# Substitutions in a nanobody designed against ribosomal protein bL21

The target was large ribosomal subunit protein bL21 from Spirochaetota, or possibly one domain of it.

Target sequence: MKAIIEDRSRQYTVAIGDTLAIDRIEGLEEGKEVTFDNVMMITNDKNETKFGAPFVAGSSVIGKVVNNSIRDPKIIVFKFKRRKGYKRTKGHKQERTLIKIESIKA

Starting nanobody, numbered sequentially along the chain: QVQLVESGGGLVQAGGSLRLSCAASRSDVSIAKMGWYRQAPGKQRELVADIFESGVIVYADSVKGRFTIARDNAKNTAYLQMNSLKPEDTAVYYCNAKEEGYNSPPLWGQGTQVTVSS

Predicted complex (target, then binder):
């Protein structure tokens, strides 16, 4: 079973067991169960699809917050960086909320 | 300055329904989350539901499947539909909101009495 959800004008295809990465949601605690009500499409295991207008009524996607960190561990390599071809990793590069998809309710 | 304007509530029989509303006094500010807490006499204030600007929702376990929260971002207004009400849902329900920003203090409404009779 798969669903397409909308979050902040972006669409994500999800299945149970997936880890979804979305732009960070301020104030959301790790371990909390979360609900996505903005479900645009659900495809069951028999490949039968419901489409929303714009959302499928009575449906939801349930997940658990795995990580809502705004910082990655800082890598202090600036004093030794090569003149070309190096990659930088900083805690400010990307802010994401990671959610494990636990169920899809049609 | 943003204020929360609450409406709804009242007295209802067990099994009945009520709808609460909470509107921010300004629609031109970003509200990171809106929701409700409730406090019964002699108990601590507890989360009922939060809805984030993105539409992501958190419910307390005690209300899952019975309460539904929704949000109209254009009006900075949240709605709490409370179905299948039980006497243990009797409490003062406080609208709560936070503006976007790392150090934004929480905003609280005045509270709305909900009473569920047997």
């Amino acid at each position: 079973m798969k669903a397409i959800i909308e979050d902040r004008s972006r669409q994500y295809t999800v299945a149970i067991g997936d880890t979804l990465a979305i732009d960070r949601i301020e104030g959301l605690e790790e371990g909390k169960e979360v609900t996505f009500d903005n479900v645009m499409m659900i495809t069951n295991d028999k490949n039968e699809t419901k489409f929303g207008a714009p959302f499928v009524a009575g449906s939801s996607v349930i997940g658990k917050v795995v990580n809502n960190s705004i910082r990655d561990p800082k890598i202090i390599v600036f004093k030794f960086k090569r003149r070309k071809g190096y990659k930088r990793t900083k805690g400010h590069k990307q802010e994401r909320t990671l959610i494990k998809i636990e169920s899809i309710k049609a | 300055q943003v204020q929360l304007v609450e409406s709804g509530g009242g007295l209802v029989q067990a099994g009945g329904s009520l709808r609460l509303s909470c509107a921010a006094s300004r629609s031109d500010v970003s509200i990171a989350k809106m929701g409700w807490y409730r406090q019964a006499p002699g108990k601590q204030r507890e989360l009922v539901a939060d809805i984030f600007e993105s539409g992501v929702i958190v419910y307390a376990d005690s209300v899952k499947g019975r309460f539904t929260i929704a949000r109209d971002n254009a009006k900075n207004t949240a709605y709490l539909q409370m179905n299948s009400l039980k006497p243990e849902d009797t409490a003062v329900y406080y609208c709560n909101a936070k503006e976007e920003g790392y150090n934004s203090p929480p905003l609280w409404g005045q509270g709305t009495q909900v009473t569920v009779s047997s």

All structures and changes in binding were computational predictions, and none was checked by experiment.

## Y59W+E100Y

In the starting nanobody, Tyr59 in CDR2 grazed target Thr35, and Glu100 in CDR3 grazed target Glu26. The double mutant was expected to be a much stronger binder and became the current lead.

Trp59 still only brushed Thr35, but Tyr100 rested against Glu26, and nanobody Gly101 gained a backbone hydrogen bond to that residue. Replacing a negative charge near Glu26 with an aromatic ring plausibly helped, although the two substitutions could not be credited separately.

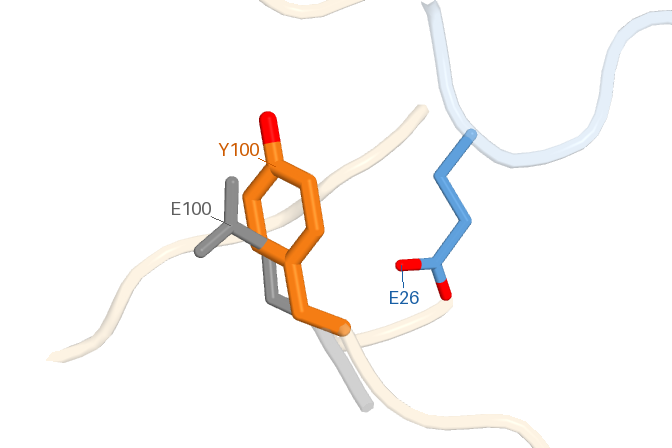
E100Y near target Glu26, with the old binder laid onto the new pose (old side chain gray, new one orange, target residues blue). In every panel, a dashed line is a polar contact in that particular model; only those that persist from model to model count as bonds in the text.

## F52K+S54Q

Both substitutions fell in CDR2, where Phe52 lay against target Ile25, Gly27 and Leu28, and Ser54 against target Arg8. This mutant was expected to bind much more weakly than the current lead.

It could not be placed reliably on the target. Lysine brought a charge to a largely nonpolar patch, and glutamine added bulk beside Arg8; either might have been responsible.

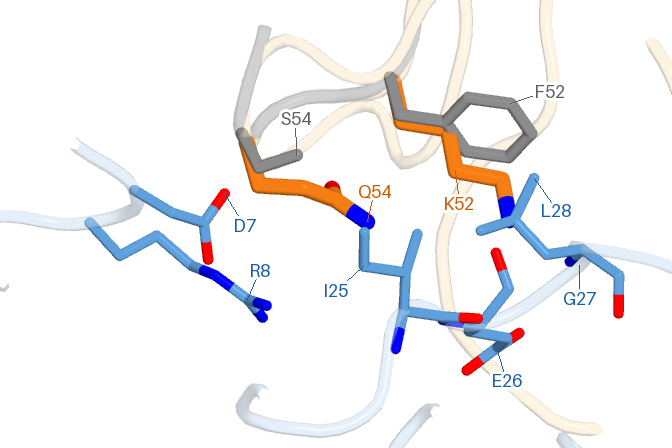
F52K+S54Q laid onto the earlier design's pose, with target Arg8, Ile25, Gly27 and Leu28.

## F52E

Glutamate alone replaced the Phe52 ring that covered target Ile25, Gly27 and Leu28. A far weaker binder was predicted.

No dependable pose emerged. A carboxylate is costly to bury against aliphatic side chains, and nearby target Glu26 may also have repelled it.

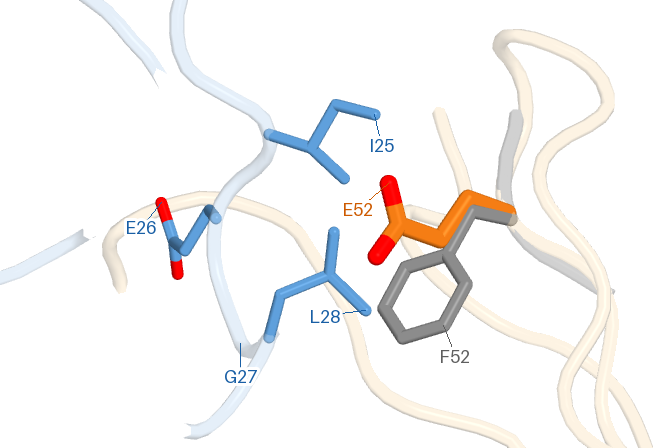
F52E laid onto the earlier design's pose, with target Ile25, Glu26, Gly27 and Leu28.

## F52G+N103H

Phe52 lost the side chain that met target Ile25, Gly27 and Leu28, while Asn103, a CDR3 residue without stable target contacts, became histidine. Expected binding fell far below that of the current lead.

The binding mode was uncertain. Leaving the nonpolar patch uncovered was the likelier cause, though N103H was not tested alone.

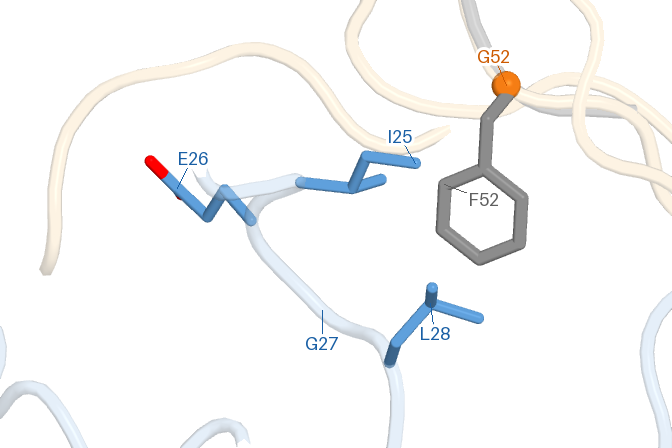
F52G laid onto the earlier design's pose, with target Ile25, Glu26, Gly27 and Leu28.

## F52V

Valine put a smaller nonpolar side chain in place of Phe52, opposite target Ile25, Gly27 and Leu28. The mutant was expected to be a much weaker binder.

Again, no reliable pose was found. Hydrophobicity alone appeared insufficient, probably because a short, branched side chain could not span the surface covered by the ring.

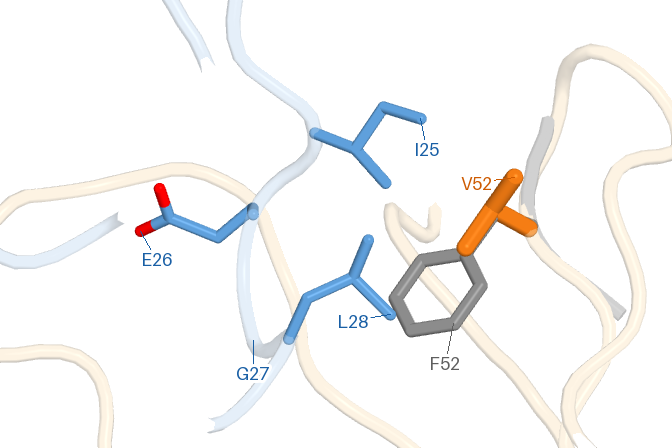
F52V with target Ile25, Glu26, Gly27 and Leu28.

## Y102S

Tyr102 in CDR3, which made only glancing contact with target Glu26, was changed to serine. Predicted binding was essentially unchanged, and the current lead was retained.

Ser102 had no persistent contact with the target, so the light touch of the tyrosine apparently contributed little.

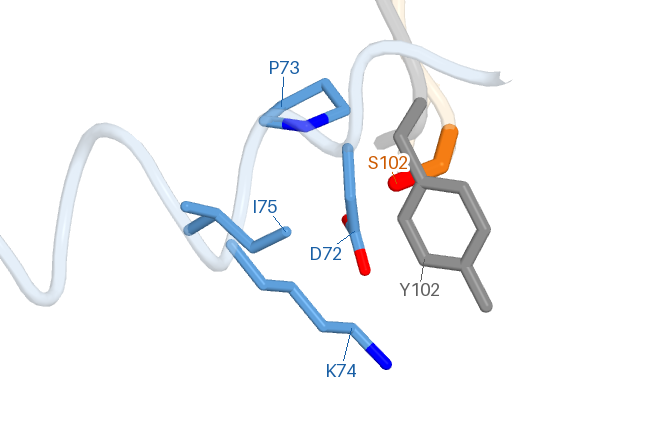
Y102S with target Asp72, Pro73, Lys74 and Ile75.

## I57K+G101K

Lysine replaced two residues that bonded through their main chains: Ile57 in CDR2, to the backbone of target Thr35, and Gly101 in CDR3, to target Glu26. The pair was expected to give a far weaker binder.

The complex could not be modelled with confidence. Lysine can form the same backbone bonds in principle, but it might have disturbed the CDR2 strand or a CDR3 conformation that needed glycine. The two effects were not separated.

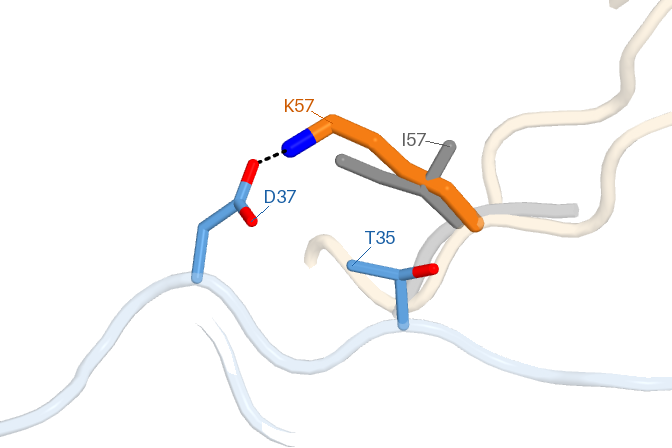
I57K with target Thr35 and Asp37.

## F52N+N103L

Asparagine replaced Phe52 at target Ile25, Gly27 and Leu28, and leucine replaced Asn103, which had no lasting target contact. Much weaker binding was expected than for the current lead.

The mutant had no well-defined pose. A small polar amide was probably a poor match for the nonpolar patch, although N103L might also have contributed.

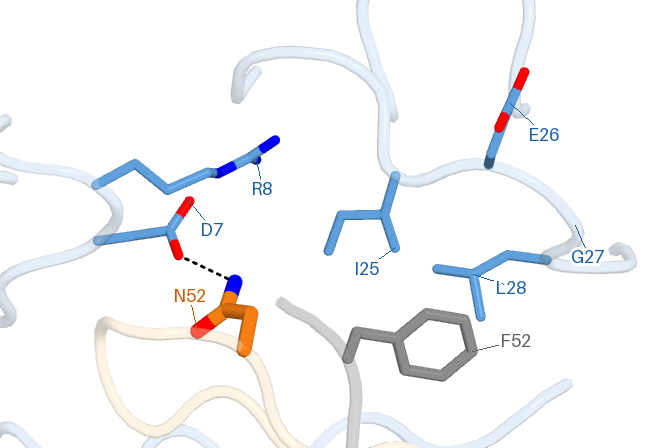
F52N with target residues including Ile25, Gly27 and Leu28.

## W59N

Trp59 in CDR2, which only brushed target Thr35, became asparagine. The prediction was for a much weaker binder.

Asn59 made no stable target contact, but losing so slight an interaction did not explain so large an effect. The aromatic ring may have supported the nanobody's own structure around CDR2.

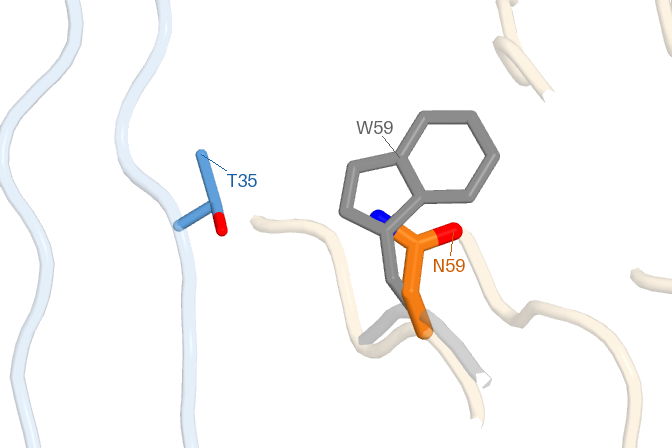
W59N with target Thr35.

## S54I

Ser54, in contact with target Arg8, was replaced by isoleucine. This mutant was expected to be far weaker than the current lead as a binder.

Its position on the target was unresolved. A bulky, β-branched residue may have crowded Arg8 or strained the CDR2 turn.

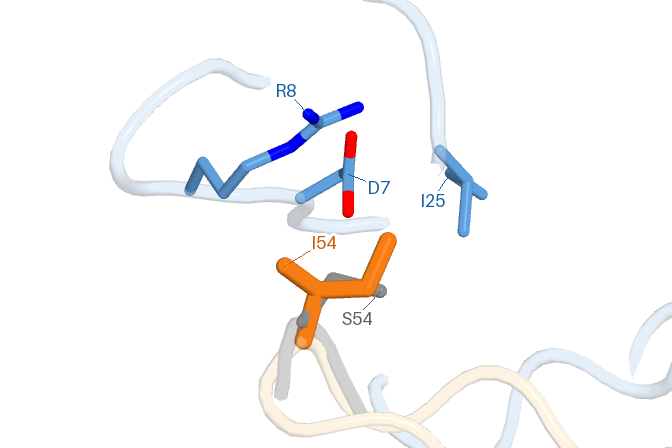
S54I with target Asp7, Arg8 and Ile25.

## A32N

Ala32 in CDR1 had no consistent contact with the target and was changed to asparagine. The mutant was expected to be a stronger binder, and it took over as the current lead, retaining Y59W+E100Y.

Asn32 formed a hydrogen bond to the backbone of target Glu26. Its amide offered a polar group that alanine lacked, probably adding an anchor on the loop already held by CDR3.

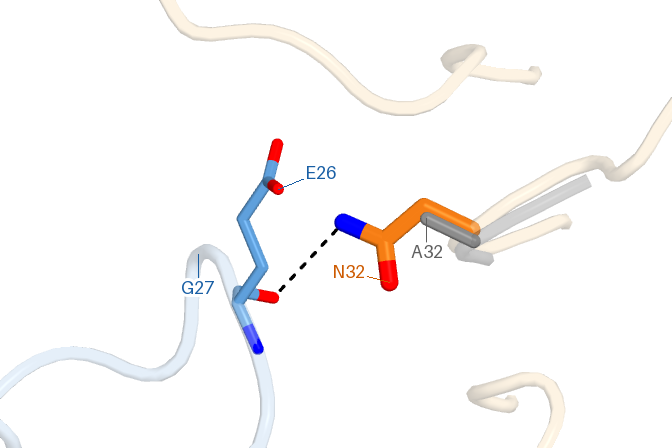
A32N with target Glu26 and Gly27.

## S54G

Glycine removed the side chain of Ser54, which had leaned against target Arg8. A much stronger binder was predicted, and S54G was carried forward in the current lead.

Gly54 lightly touched target Glu6, Asp7, Arg8 and Asn38. The absence of a side chain may have let CDR2 settle closer to the target, or allowed a turn geometry unfavorable to other residues. Either reading fitted the large loss predicted with isoleucine.

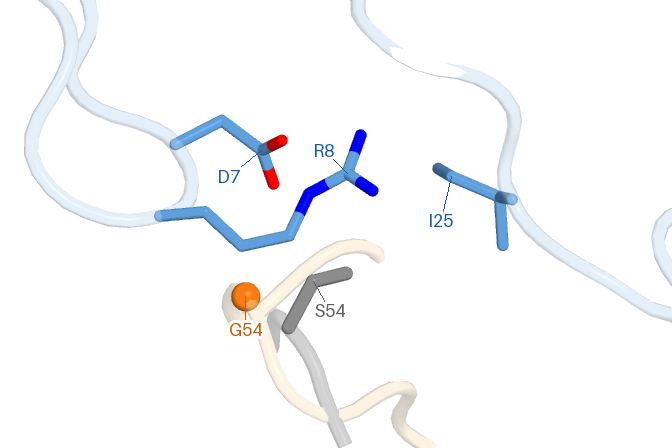
S54G with target Asp7, Arg8 and Ile25.

## Y100Q

Tyr100, whose side chain rested on target Glu26, became glutamine. Binding was expected to be weaker than with the current lead.

Gln100 only skimmed Glu26. Like tyrosine, it was uncharged and able to form hydrogen bonds, which suggested that the broad ring surface was the feature it lacked.

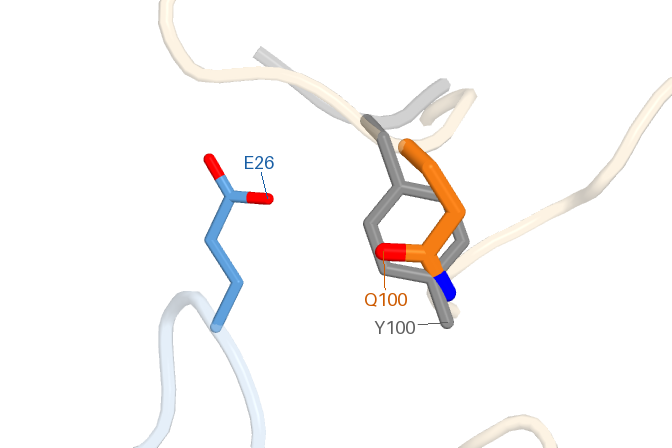
Y100Q with target Glu26.

## F52M+Y102S

Methionine replaced Phe52 at target Ile25, Gly27 and Leu28, and serine replaced Tyr102 at the fringe of target Glu26. The mutant was expected to be a far weaker binder.

Met52 kept the contacts with Ile25 and Leu28 but not Gly27, and Ser102 made no stable contact. Because Y102S alone had made little difference in an earlier lead, F52M was the probable cause. A flexible chain seemed unable to replace the flat ring over Gly27.

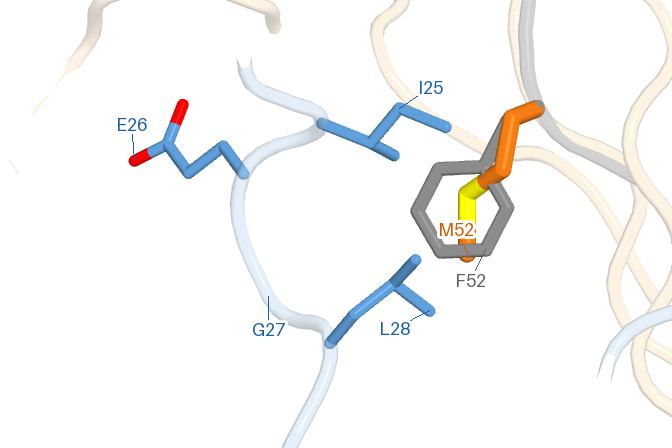
F52M with target Ile25, Glu26, Gly27 and Leu28.

## Y100I

Isoleucine was substituted for Tyr100, which lay against target Glu26. A weaker binder was expected.

Ile100 made only marginal contact with Glu26, and nanobody Phe52 lost its contact with target Gly27. An aliphatic side chain thus served no better than a polar one, and the tyrosine may have helped seat this target loop against CDR2.

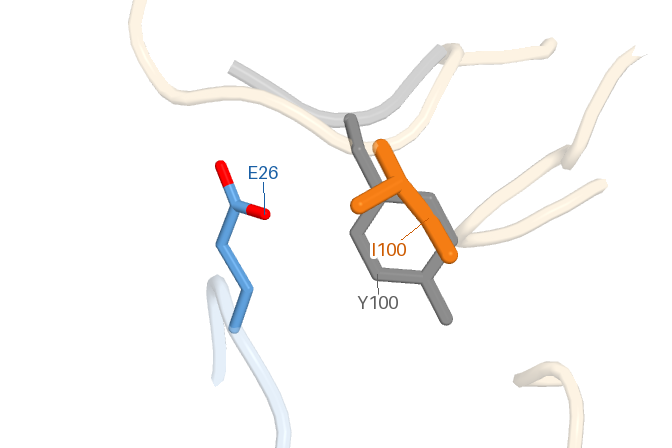
Y100I with target Glu26.

## V58L+Y100F

Val58 in CDR2, which lightly touched target Leu28, Glu33 and Val34, became leucine, while Tyr100, against target Glu26, became phenylalanine. The mutant was expected to bind about as well as the current lead, which was kept.

Leu58 fitted more closely against Leu28 and Val34, whereas Phe100 only grazed Glu26. A gain in nonpolar contact may have offset the loss of the tyrosine hydroxyl, or both substitutions may have been nearly neutral.

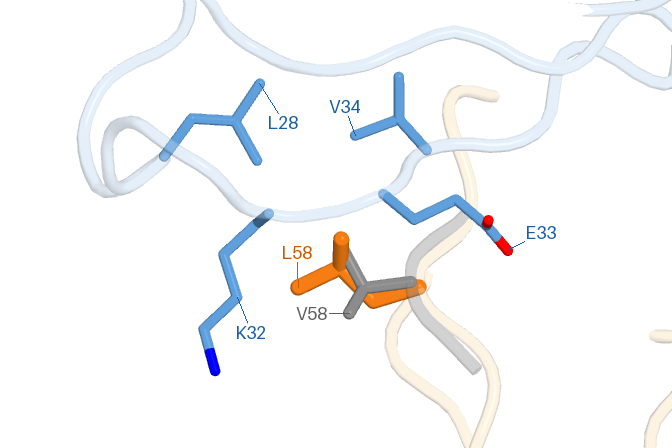
V58L with target Leu28, Lys32, Glu33 and Val34.

## G54A+I57L

Alanine replaced Gly54, which skirted target Glu6, Asp7, Arg8 and Asn38. Leucine replaced Ile57, which shared a backbone hydrogen bond with target Thr35 and lay against Asp37. The result was expected to be a much weaker binder.

Ala54 pressed against target Arg8 and Ile25. Leu57 kept the backbone bond and contacted both Thr35 and Asp37, so lost contacts did not readily explain the decline. The earlier preference for glycine pointed to G54A, but I57L could not be excluded.

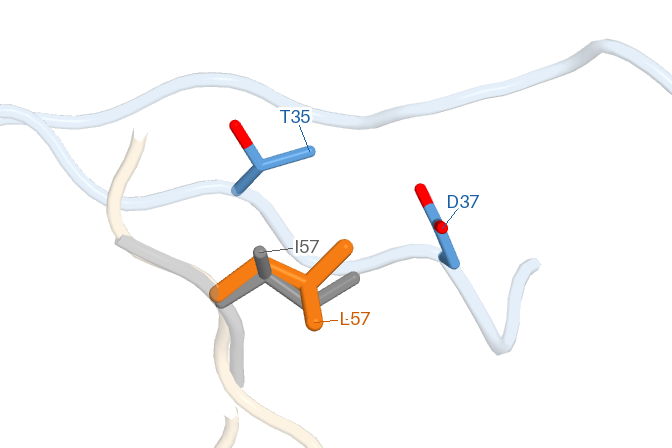
I57L with target Thr35 and Asp37.

## Final design

The best design carried A32N+S54G+Y59W+E100Y. It was expected to be a much stronger binder than the starting nanobody, and its interface was modelled with confidence.

Final sequence: QVQLVESGGGLVQAGGSLRLSCAASRSDVSINKMGWYRQAPGKQRELVADIFEGGVIVWADSVKGRFTIARDNAKNTAYLQMNSLKPEDTAVYYCNAKEYGYNSPPLWGQGTQVTVSS

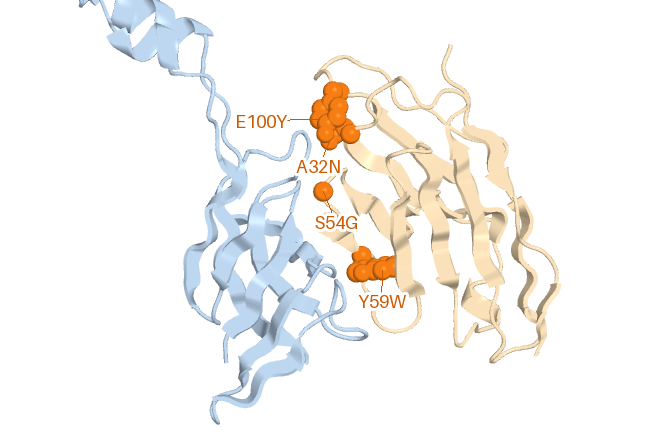
The whole final complex, with the target pale blue, the nanobody pale orange and side chains that differ from the start as orange spheres.

## What the predictions favored

The predictions favored nonpolar coverage of target Ile25, Gly27 and Leu28 by nanobody Phe52. Every mutant that replaced this ring, whether with a charged, polar, small or flexible residue, was expected to bind far more weakly. Alongside it, nanobody Val56 met target Ile25, Val34 and Phe36, Ile57 bonded to the backbone of target Thr35, and framework Lys64 formed a salt bridge with target Glu33. Val56 and Lys64 were never varied, so their roles rested on the modelled structure alone.

Around target Glu26, the preferred arrangement was Asn32 bonding to the target backbone, Gly101 bonding through its own backbone, and tyrosine at position 100. Glutamine and isoleucine there weakened predicted binding, and phenylalanine was tolerated at least in combination with Leu58. Lysines at positions 57 and 101 together were strongly disfavored.

Near target Arg8, the predictions favored glycine at nanobody position 54 and argued against adding bulk. Tryptophan was much preferred to asparagine at position 59 despite its slight target contact, whereas position 102 accepted serine with little predicted change.